# Reading a nanobody interface on a dodecin domain-containing protein, one mutation at a time

The target is a bacterial dodecin domain-containing protein: MSVAKVIEISSESAKSFEDAVNSGIQQASKTVHGIRSAWVNGQQAIVDKDRVTRYRVDMKVSFVVD

The binder is a nanobody, numbered sequentially along the chain shown, and it starts as: QVQLVESGGGLVQAGGSLRLACIASGRTSSILTVAWFRQAPGKEREFVAAINLLGGSTYYGESVKGRFTISRDNAKNTVYLQMNRLKPEDTAVYFCAASTKYLLNPSYPEDYSFWGQGTQVTVSS

Modelled complex:
Amino acid sequence: MSVAKVIEISSESAKSFEDAVNSGIQQASKTVHGIRSAWVNGQQAIVDKDRVTRYRVDMKVSFVVD
Amino acid sequence: QVQLVESGGGLVQAGGSLRLACIASGRTSSILTVAWFRQAPGKEREFVAAINLLGGSTYYGESVKGRFTISRDNAKNTVYLQMNRLKPEDTAVYFCAASTKYLLNPSYPEDYSFWGQGTQVTVSS
């Protein structure tokens, strides 16, 4: 019988929101095993000199513990 | 909520060492990231070090890498900052901060919901 757990993760990318999600999950997977899904709670574009320079995402990551 | 109390600050000669402690109380089971920041007079807060409590990953600012070590004692709800080979430019108020998020970049002060009152570290030449 499996139990699903959730933690909140904050990640960022210089490339895109999509890359922030993907790289955030990859990095988290080094510590958190069994990741099944991520629910994106928020997206924030960081602006400097009228230009978006970074893409931040806040995610609830679901994983399974046996 | 969570309360954080720093201790271990003081006056030390250049080349010396200090160990700071950040003691957490209250609803501490929700904390996933603990960090140290510092602020010298007239300067912005600077990231010093952080530890993610799930896997124990540690992070350091460039100015302290190799000299400072962050660690934890889960039984005492305490995170330590061992500061070696101290320099006059390390003089600052050191703040402990905590977040309920697993922060993959822990260097942003705005990601921390809980803050201690700070402890003064003064390094004399």
């Amino acid at each position: 019988m499996s139990v699903a757990k959730v933690i909140e993760i904050s990640s960022e990318s210089a490339k895109s929101f999509e890359d922030a999600v993907n790289s955030g999950i990859q990095q988290a997977s080094k510590t958190v095993h069994g990741i099944r899904s991520a629910w994106v709670n928020g997206q924030q574009a960081i602006v400097d000199k009228d230009r978006v320079t970074r893409y931040r995402v806040d995610m609830k990551v679901s994983f399974v513990v046996d | 909520q969570v309360q954080l109390v720093e201790s271990g600050g003081g006056l030390v000669q250049a080349g010396g060492s200090l160990r700071l402690a950040c003691i957490a109380s209250g609803r501490t089971s929700s904390i996933l990231t603990v960090a140290w920041f510092r602020q010298a007079p007239g300067k912005e807060r600077e990231f010093v070090a952080a530890i993610n409590l799930l896997g124990g990953s540690t992070y350091y600012g460039e100015s302290v890498k190799g000299r400072f070590t962050i660690s934890r004692d889960n039984a005492k709800n305490t995170v330590y900052l061992q500061m070696n080979r101290l320099k006059p430019e390390d003089t600052a108020v050191y703040f402990c901060a905590a977040s309920t998020k697993y922060l993959l970049n822990p260097s942003y002060p705005e990601d921390y919901s809980f803050w201690g009152q700070g402890t003064q570290v003064t390094v004399s030449s």

Every structure and every binding outcome here comes from a structure prediction model; none has been measured in an assay.

## K101L

Is the K101L mutant predicted to enhance binding to the target? Lys101 sits in the binder's CDR3, where it packs against the target's Glu8 and forms salt bridges with Glu8 and Asp58. The mutation swaps its positive charge for a greasy side chain of moderate size.

No, predicted binding gets worse, so the starting design remains the best design so far. Leu101 still packs against Glu8, but both salt bridges are gone. The likely reason is that leucine cannot answer the two acids' negative charges.

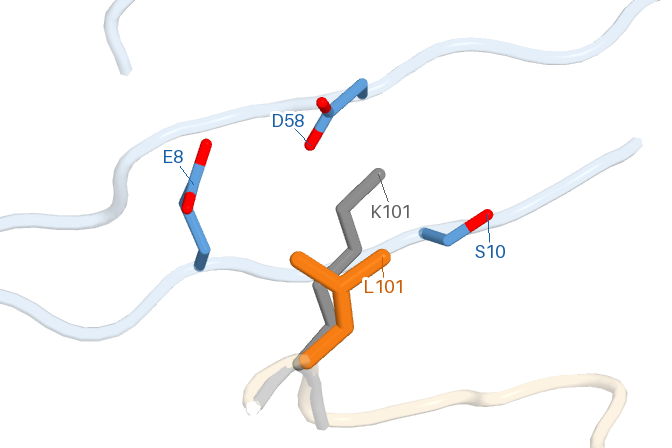
Close-up of K101L, with the old side chain in gray, the new one in orange and the target's Glu8, Ser10 and Asp58 in blue. The close-ups each come from a single predicted structure, whose polar contacts are dashed; the text follows the consensus of the predictions, so the two can differ.

## Y102W and N105Q

Does this double mutant retain, exceed or fall short of the predicted binding of the best design so far? Both mutations are in CDR3. Tyr102 packs on the target's Ile9, hydrogen-bonds to Thr31 and shares backbone hydrogen bonds with Glu8 and Ser10. Asn105 packs on Glu12 and hydrogen-bonds to it.

It exceeds it, and both mutations are carried forward. Trp102 keeps the backbone pairing and now packs on the target's Ile7, Ile9, Ala28, Thr31 and Val32. Gln105 packs on Ser11 and Glu12, and its side chain hydrogen-bonds to the backbone of Glu12. The larger aromatic surface of tryptophan probably suits this mostly nonpolar patch, though the pair was tested together and neither mutation can take the credit alone.

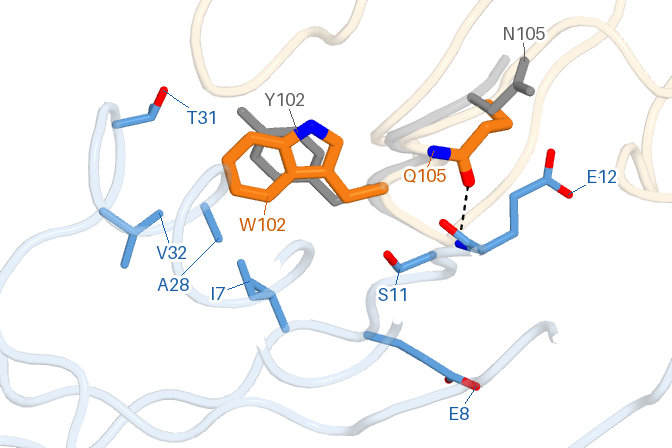
Close-up of Y102W and N105Q beside the target's Ile7, Glu8, Ser11, Glu12, Ala28, Thr31 and Val32.

## L104F

Does L104F undermine what the best design so far is already predicted to do well? Leu104, in the middle of CDR3, packs on the target's Ile9, Ser11, Gly24 and Gln27, and its backbone pairs with that of Ser10.

No, it builds on it: predicted binding improves, and Phe104 is carried forward. The backbone pairing survives, while the ring packs on Ile9, Gly24, Gln27 and Ala28. Elsewhere, the binder's Tyr108 loses its contacts with the target's Arg54, so the gain comes despite a cost. A plausible reason is that the bigger, flat aromatic side chain covers this strand-and-helix surface better than leucine does.

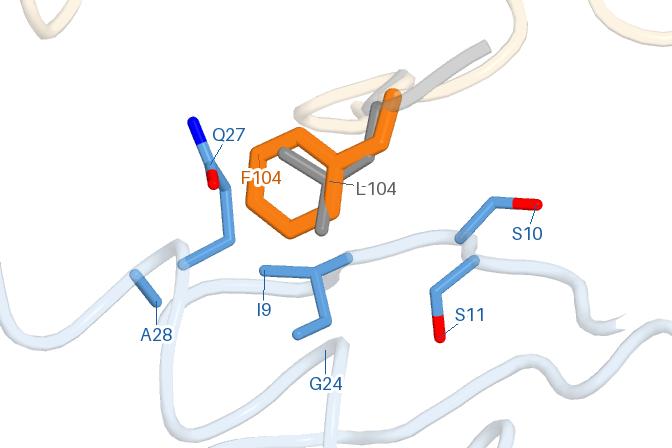
Close-up of L104F beside the target's Ile9, Ser10, Ser11, Gly24, Gln27 and Ala28.

## Y108T and D111A

Do these two mutations improve the predicted complementarity at the interface? Both lie towards the end of CDR3. Tyr108 hydrogen-bonds to the target's Glu12 and packs on Glu12 and Arg56. Asp111 forms a salt bridge with that same Arg56.

No, predicted binding becomes far worse, and the best design so far stands. Thr108 makes only marginal contact with Glu12 and Arg56, and Ala111 has no stable partner on the target. The binder's Lys101 also loses its salt bridge with Glu8. The pair probably removes too much at once, an aromatic ring and a negative charge, but this mutant cannot say which loss matters more.

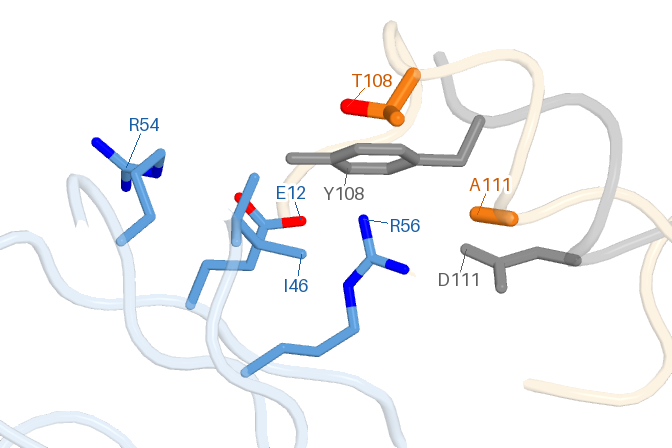
Close-up of Y108T and D111A beside the target's Glu12, Ile46, Arg54 and Arg56.

## Y108R

Is the Y108R mutant predicted to enhance binding? It tests position 108 alone, replacing the tyrosine that touches the target's Glu12 and Arg56 with a long, positively charged side chain.

No, predicted binding is reduced, and Tyr108 stays. Arg108 does gain a salt bridge with Glu12 and packs on Ile46, but it also comes close to the target's Arg54. Repulsion between the two positive charges may offset the attraction to the acid.

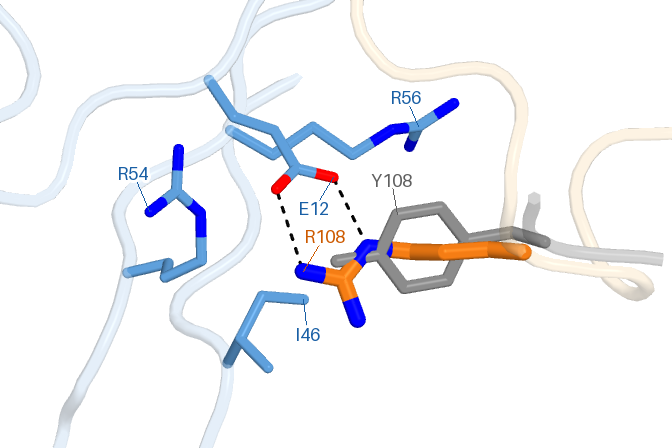
Close-up of Y108R beside the target's Glu12, Ile46, Arg54 and Arg56.

## G55E and F104T

Does the double mutant retain, exceed or fall short of the predicted binding of the best design so far? Gly55, in the binder's CDR2, just brushes the target's Thr31. Phe104 is the CDR3 ring that packs on Ile9, Gly24, Gln27 and Ala28.

It falls far short, and neither mutation is kept. Glu55 now packs on Thr31. Thr104 retains the backbone pairing with Ser10, adds a side-chain hydrogen bond to that residue's backbone, and packs on Ser11 and Gln27. What it no longer covers is Ile9, Gly24 and Ala28, and threonine is probably too small and polar to replace the ring there. How much Glu55 contributes to the drop remains open.

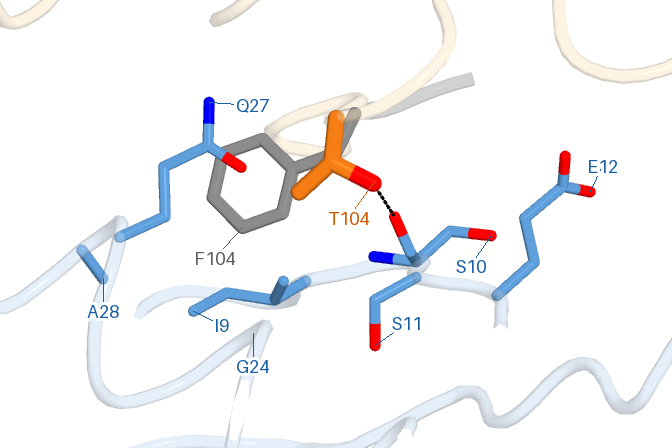
Close-up of F104T, from the G55E and F104T mutant, beside the target's Ile9, Ser10, Ser11, Glu12, Gly24, Gln27 and Ala28.

## Q105K and Y108S

Do Q105K and Y108S undermine what the best design so far is predicted to do well? Gln105 packs on the target's Ser11 and Glu12 and hydrogen-bonds to the Glu12 backbone; Tyr108 hydrogen-bonds to Glu12 and packs on Glu12 and Arg56.

Yes, they undermine it severely, and the best design so far is unchanged. Lys105 forms a salt bridge with Glu12 but sits near the like-charged Arg54, while Ser108 hardly reaches Arg56. A lone new salt bridge seems unable to make up for the lost tyrosine and the added repulsion, although the two effects cannot be separated here.

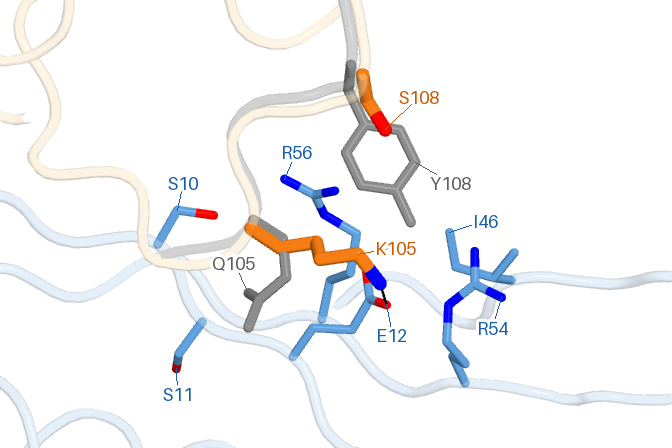
Close-up of Q105K and Y108S beside the target's Ser10, Ser11, Glu12, Ile46, Arg54 and Arg56.

## F104Y and Y108F

Does this exchange of aromatic residues improve predicted complementarity with the target? Position 104 gains a hydroxyl group where Phe104 packs on Ile9, Gly24, Gln27 and Ala28. Position 108 loses one where Tyr108 hydrogen-bonds to Glu12.

No, predicted binding is far worse, and both original residues stay. The model cannot place either new side chain reliably, so there are no contacts to explain the fall. One guess is that a polar group is unwelcome at 104 and missed at 108, but the mutant does not settle it.

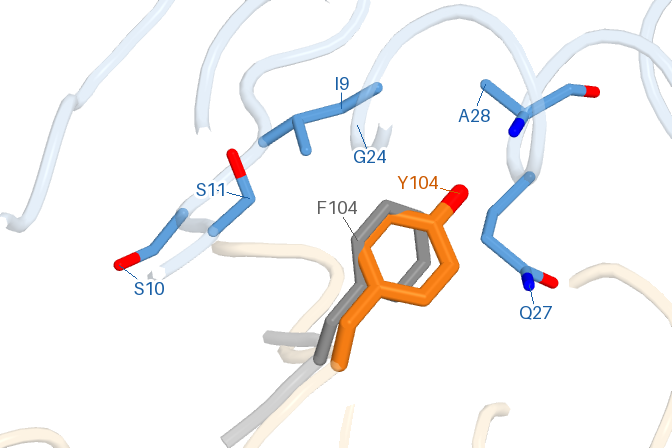
Close-up of F104Y, from the F104Y and Y108F mutant, beside the target's Ile9, Ser10, Ser11, Gly24, Gln27 and Ala28.

## D111Y

Is the D111Y mutant predicted to enhance binding? The binder's Asp111 forms a salt bridge with the target's Arg56, and the mutation replaces that acid with a large, uncharged aromatic residue.

No, it greatly reduces predicted binding, so Asp111 is retained. Tyr111 packs on Arg56, and the binder's neighboring Glu110 even picks up a salt bridge with it. Meanwhile, Lys101 loses its salt bridge with the target's Glu8. The likely problem is the missing negative charge at 111, which neither the ring nor Glu110 appears to replace.

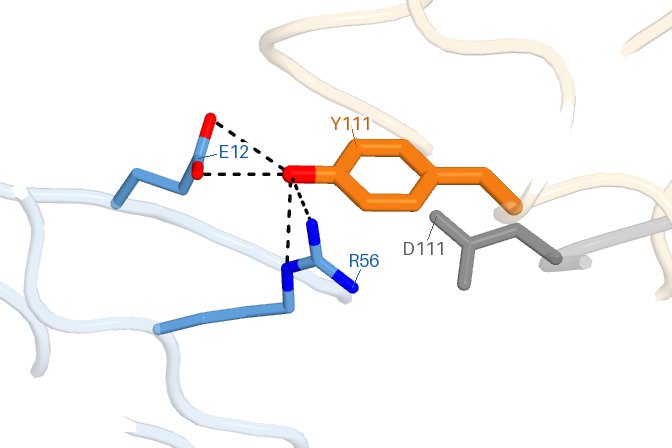
Close-up of D111Y beside the target's Glu12 and Arg56.

## D111N

Does D111N retain, exceed or fall short of the predicted binding of the best design so far? Asparagine is close to aspartate in size and still polar, but it lacks the charge that pairs with the target's Arg56.

It falls far short, and Asp111 stays again. Asn111 makes only slight contact with Ser10 and Arg56. As with tyrosine, Glu110 gains a salt bridge with Arg56 and Lys101 loses the one with Glu8. Since size barely changes, charge is the likeliest explanation.

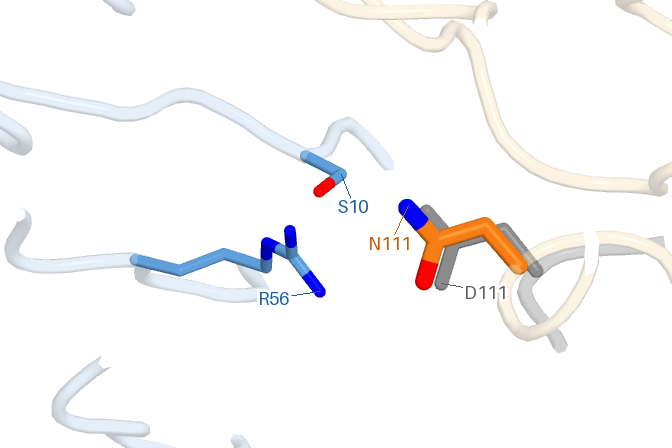
Close-up of D111N beside the target's Ser10 and Arg56.

## W102I

Does W102I undermine what the best design so far is predicted to do well? Trp102 packs on the target's Ile7, Ile9, Ala28, Thr31 and Val32, and its backbone pairs with Glu8 and Ser10. Isoleucine is also nonpolar, but smaller and not aromatic.

Yes, it does: predicted binding is worse, and Trp102 remains. Ile102 preserves the backbone pairing but packs only on Ile9. The missing surface is the probable reason, which suggests that the side chain matters here as well as the backbone.

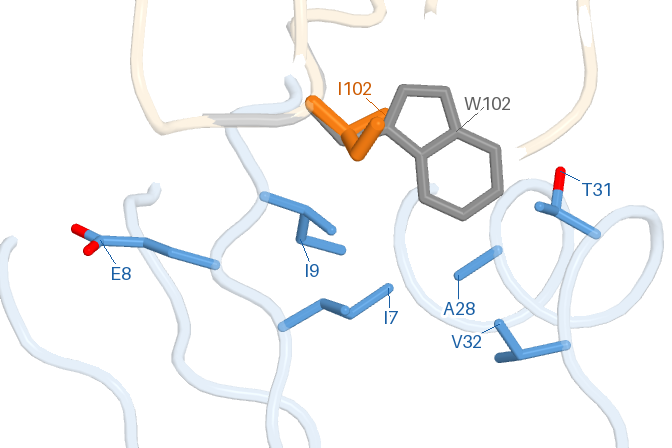
Close-up of W102I beside the target's Ile7, Glu8, Ile9, Ala28, Thr31 and Val32.

## L103F

Does L103F improve predicted complementarity? Leu103 lies between two busy CDR3 residues, yet makes only glancing contact with the target's Ser10.

No, predicted binding is far worse, and Leu103 stays. Phe103 actually packs on Ser10, while Lys101 stops packing on Asp58 and Gln105 on Ser11. Those small losses do not clearly explain so large a drop; the bulkier ring may disturb its neighbors.

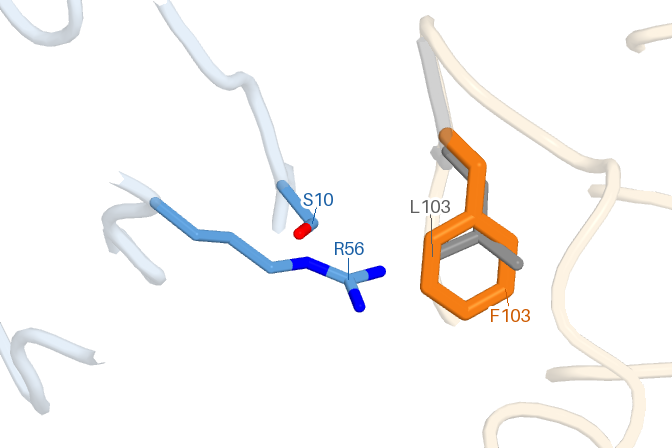
Close-up of L103F beside the target's Ser10 and Arg56.

## L32F and F104A

Is this double mutant predicted to enhance binding? Leu32, in the binder's CDR1, lightly touches the target's Glu8. Phe104 packs on Ile9, Gly24, Gln27 and Ala28.

No, predicted binding is reduced, and neither mutation is adopted. Phe32 packs on Ile7. Ala104 keeps the backbone pairing with Ser10, adds a backbone hydrogen bond to Gln27 and packs on Ser11. Several contacts shift elsewhere: Trp102 gains Gln27 but loses Thr31 and Val32. Alanine is probably too small to fill the ring's place, while the effect of Phe32 alone stays hidden.

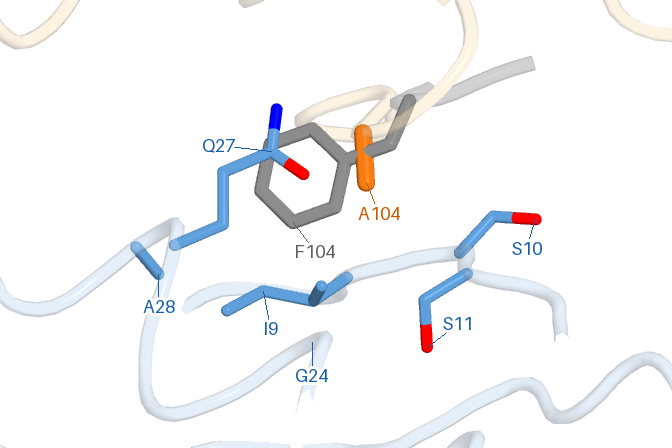
Close-up of F104A, from the L32F and F104A mutant, beside the target's Ile9, Ser10, Ser11, Gly24, Gln27 and Ala28.

## L32A

Does L32A retain, exceed or fall short of the predicted binding of the best design so far? Here the CDR1 residue that lightly touches the target's Glu8 is cut back on its own.

It falls far short, and Leu32 stays. Ala32 has no lasting contact with the target, while Tyr108 gains a hydrogen bond to Arg54. So little direct contact is lost that the contacts alone do not explain the size of the drop.

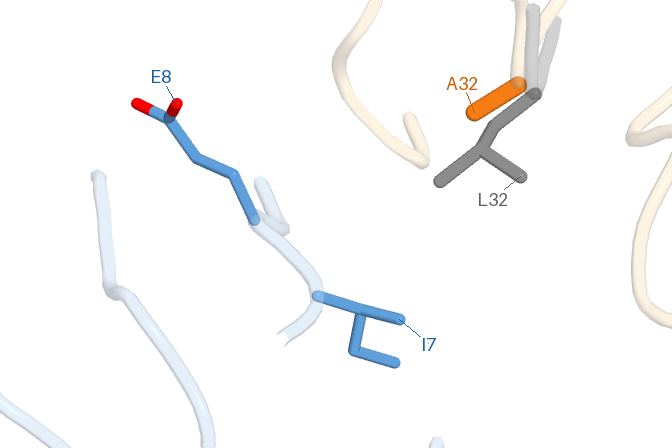
Close-up of L32A beside the target's Ile7 and Glu8.

## G55T

Does G55T undermine what the best design so far is predicted to do well? Gly55, in CDR2, has no side chain and only grazes the target's Thr31.

Yes, predicted binding is worse, and the glycine stays. Thr55 packs on Thr31, so the mutant gains contact yet loses ground. Perhaps the added bulk is poorly tolerated here, though the contacts do not show why.

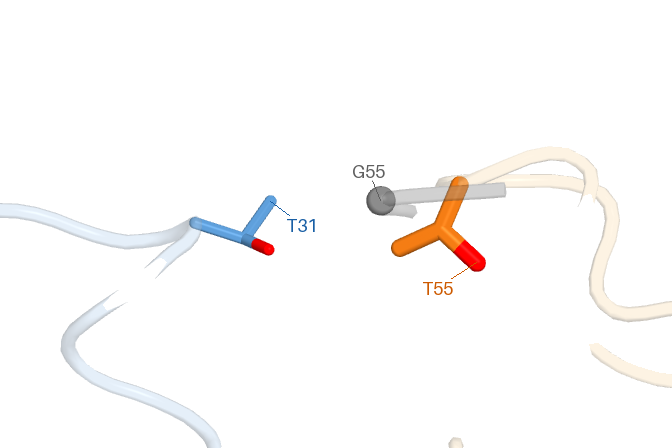
Close-up of G55T beside the target's Thr31.

## G55Y

Does G55Y improve predicted complementarity, with a large aromatic residue at the same CDR2 position near the target's Thr31?

No, predicted binding is far worse, and Gly55 remains. Tyr55 packs on Thr31 and Val32, and Tyr108 regains contacts with Arg54, but Trp102 no longer packs on Val32. The big side chain may be competing with the tryptophan for the same surface.

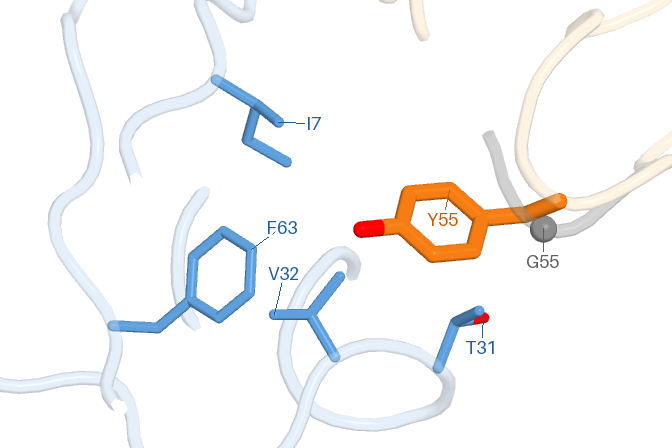
Close-up of G55Y, with the old binder laid onto the new pose, beside the target's Ile7, Thr31, Val32 and Phe63.

## L103P and D111T

Is this double mutant predicted to enhance binding? Leu103 barely meets the target's Ser10, while Asp111 holds the salt bridge with Arg56.

No, it reduces predicted binding sharply, and the best design so far is unchanged. Neither new residue is placed with confidence, so the contacts offer no explanation. Losing the acid fits the drop, but proline's share cannot be separated.

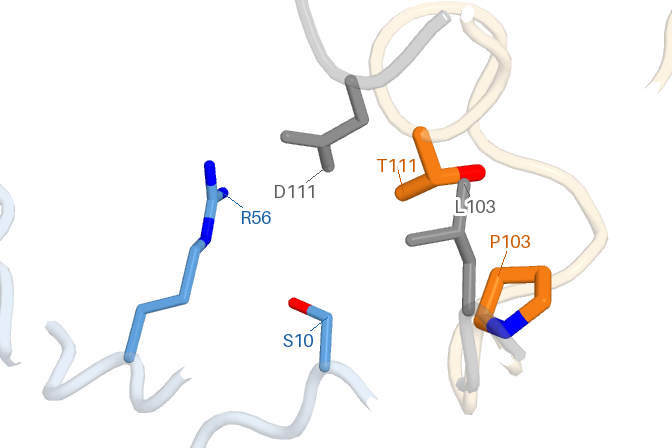
Close-up of L103P and D111T beside the target's Ser10 and Arg56.

## The design that remains

The overall best is the starting nanobody with Y102W, N105Q and L104F. It is predicted to bind far better than the start, with moderate confidence in its modelled interface: QVQLVESGGGLVQAGGSLRLACIASGRTSSILTVAWFRQAPGKEREFVAAINLLGGSTYYGESVKGRFTISRDNAKNTVYLQMNRLKPEDTAVYFCAASTKWLFQPSYPEDYSFWGQGTQVTVSS

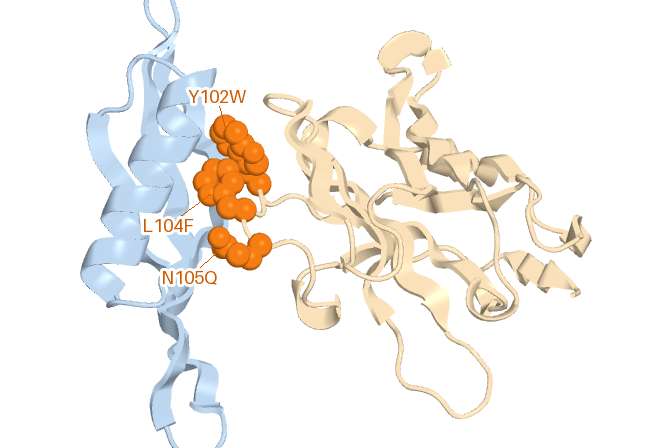
The whole final complex, with the target in pale blue, the binder in pale orange and the side chains that differ from the start as orange spheres.

## What this target wants from a binder

The predictions favor a CDR3 that pairs its backbone with the target's Glu8 and Ser10 while its side chains divide the work. Position 102 wants a broad aromatic residue: tryptophan covers the patch from Ile7 to Val32, and isoleucine does not. Position 104 favors phenylalanine over leucine; threonine, alanine and tyrosine all appeared in losing mutants, but each alongside another mutation.

Charge matters at both ends of the loop. Position 101 favors a positive charge facing the target's Glu8 and Asp58. Position 111 favors aspartate facing Arg56, since even asparagine is predicted to be far worse.

Position 108 favors tyrosine, which can both pack and hydrogen-bond near Glu12 and Arg56. Arginine is worse there on its own, while threonine, serine and phenylalanine fail only in combinations. Glutamine at 105 belongs to a winning pair, so its own value is likely but unproven.

Avoid adding positive charge near the target's Arg54, even to reach Glu12. Avoid bulk at position 55, where glycine is favored, and keep leucine at 103 and 32 unless there is new evidence. These last positions carry the broader lesson: a residue with few contacts can still matter, and a mutation that adds contacts can still weaken predicted binding.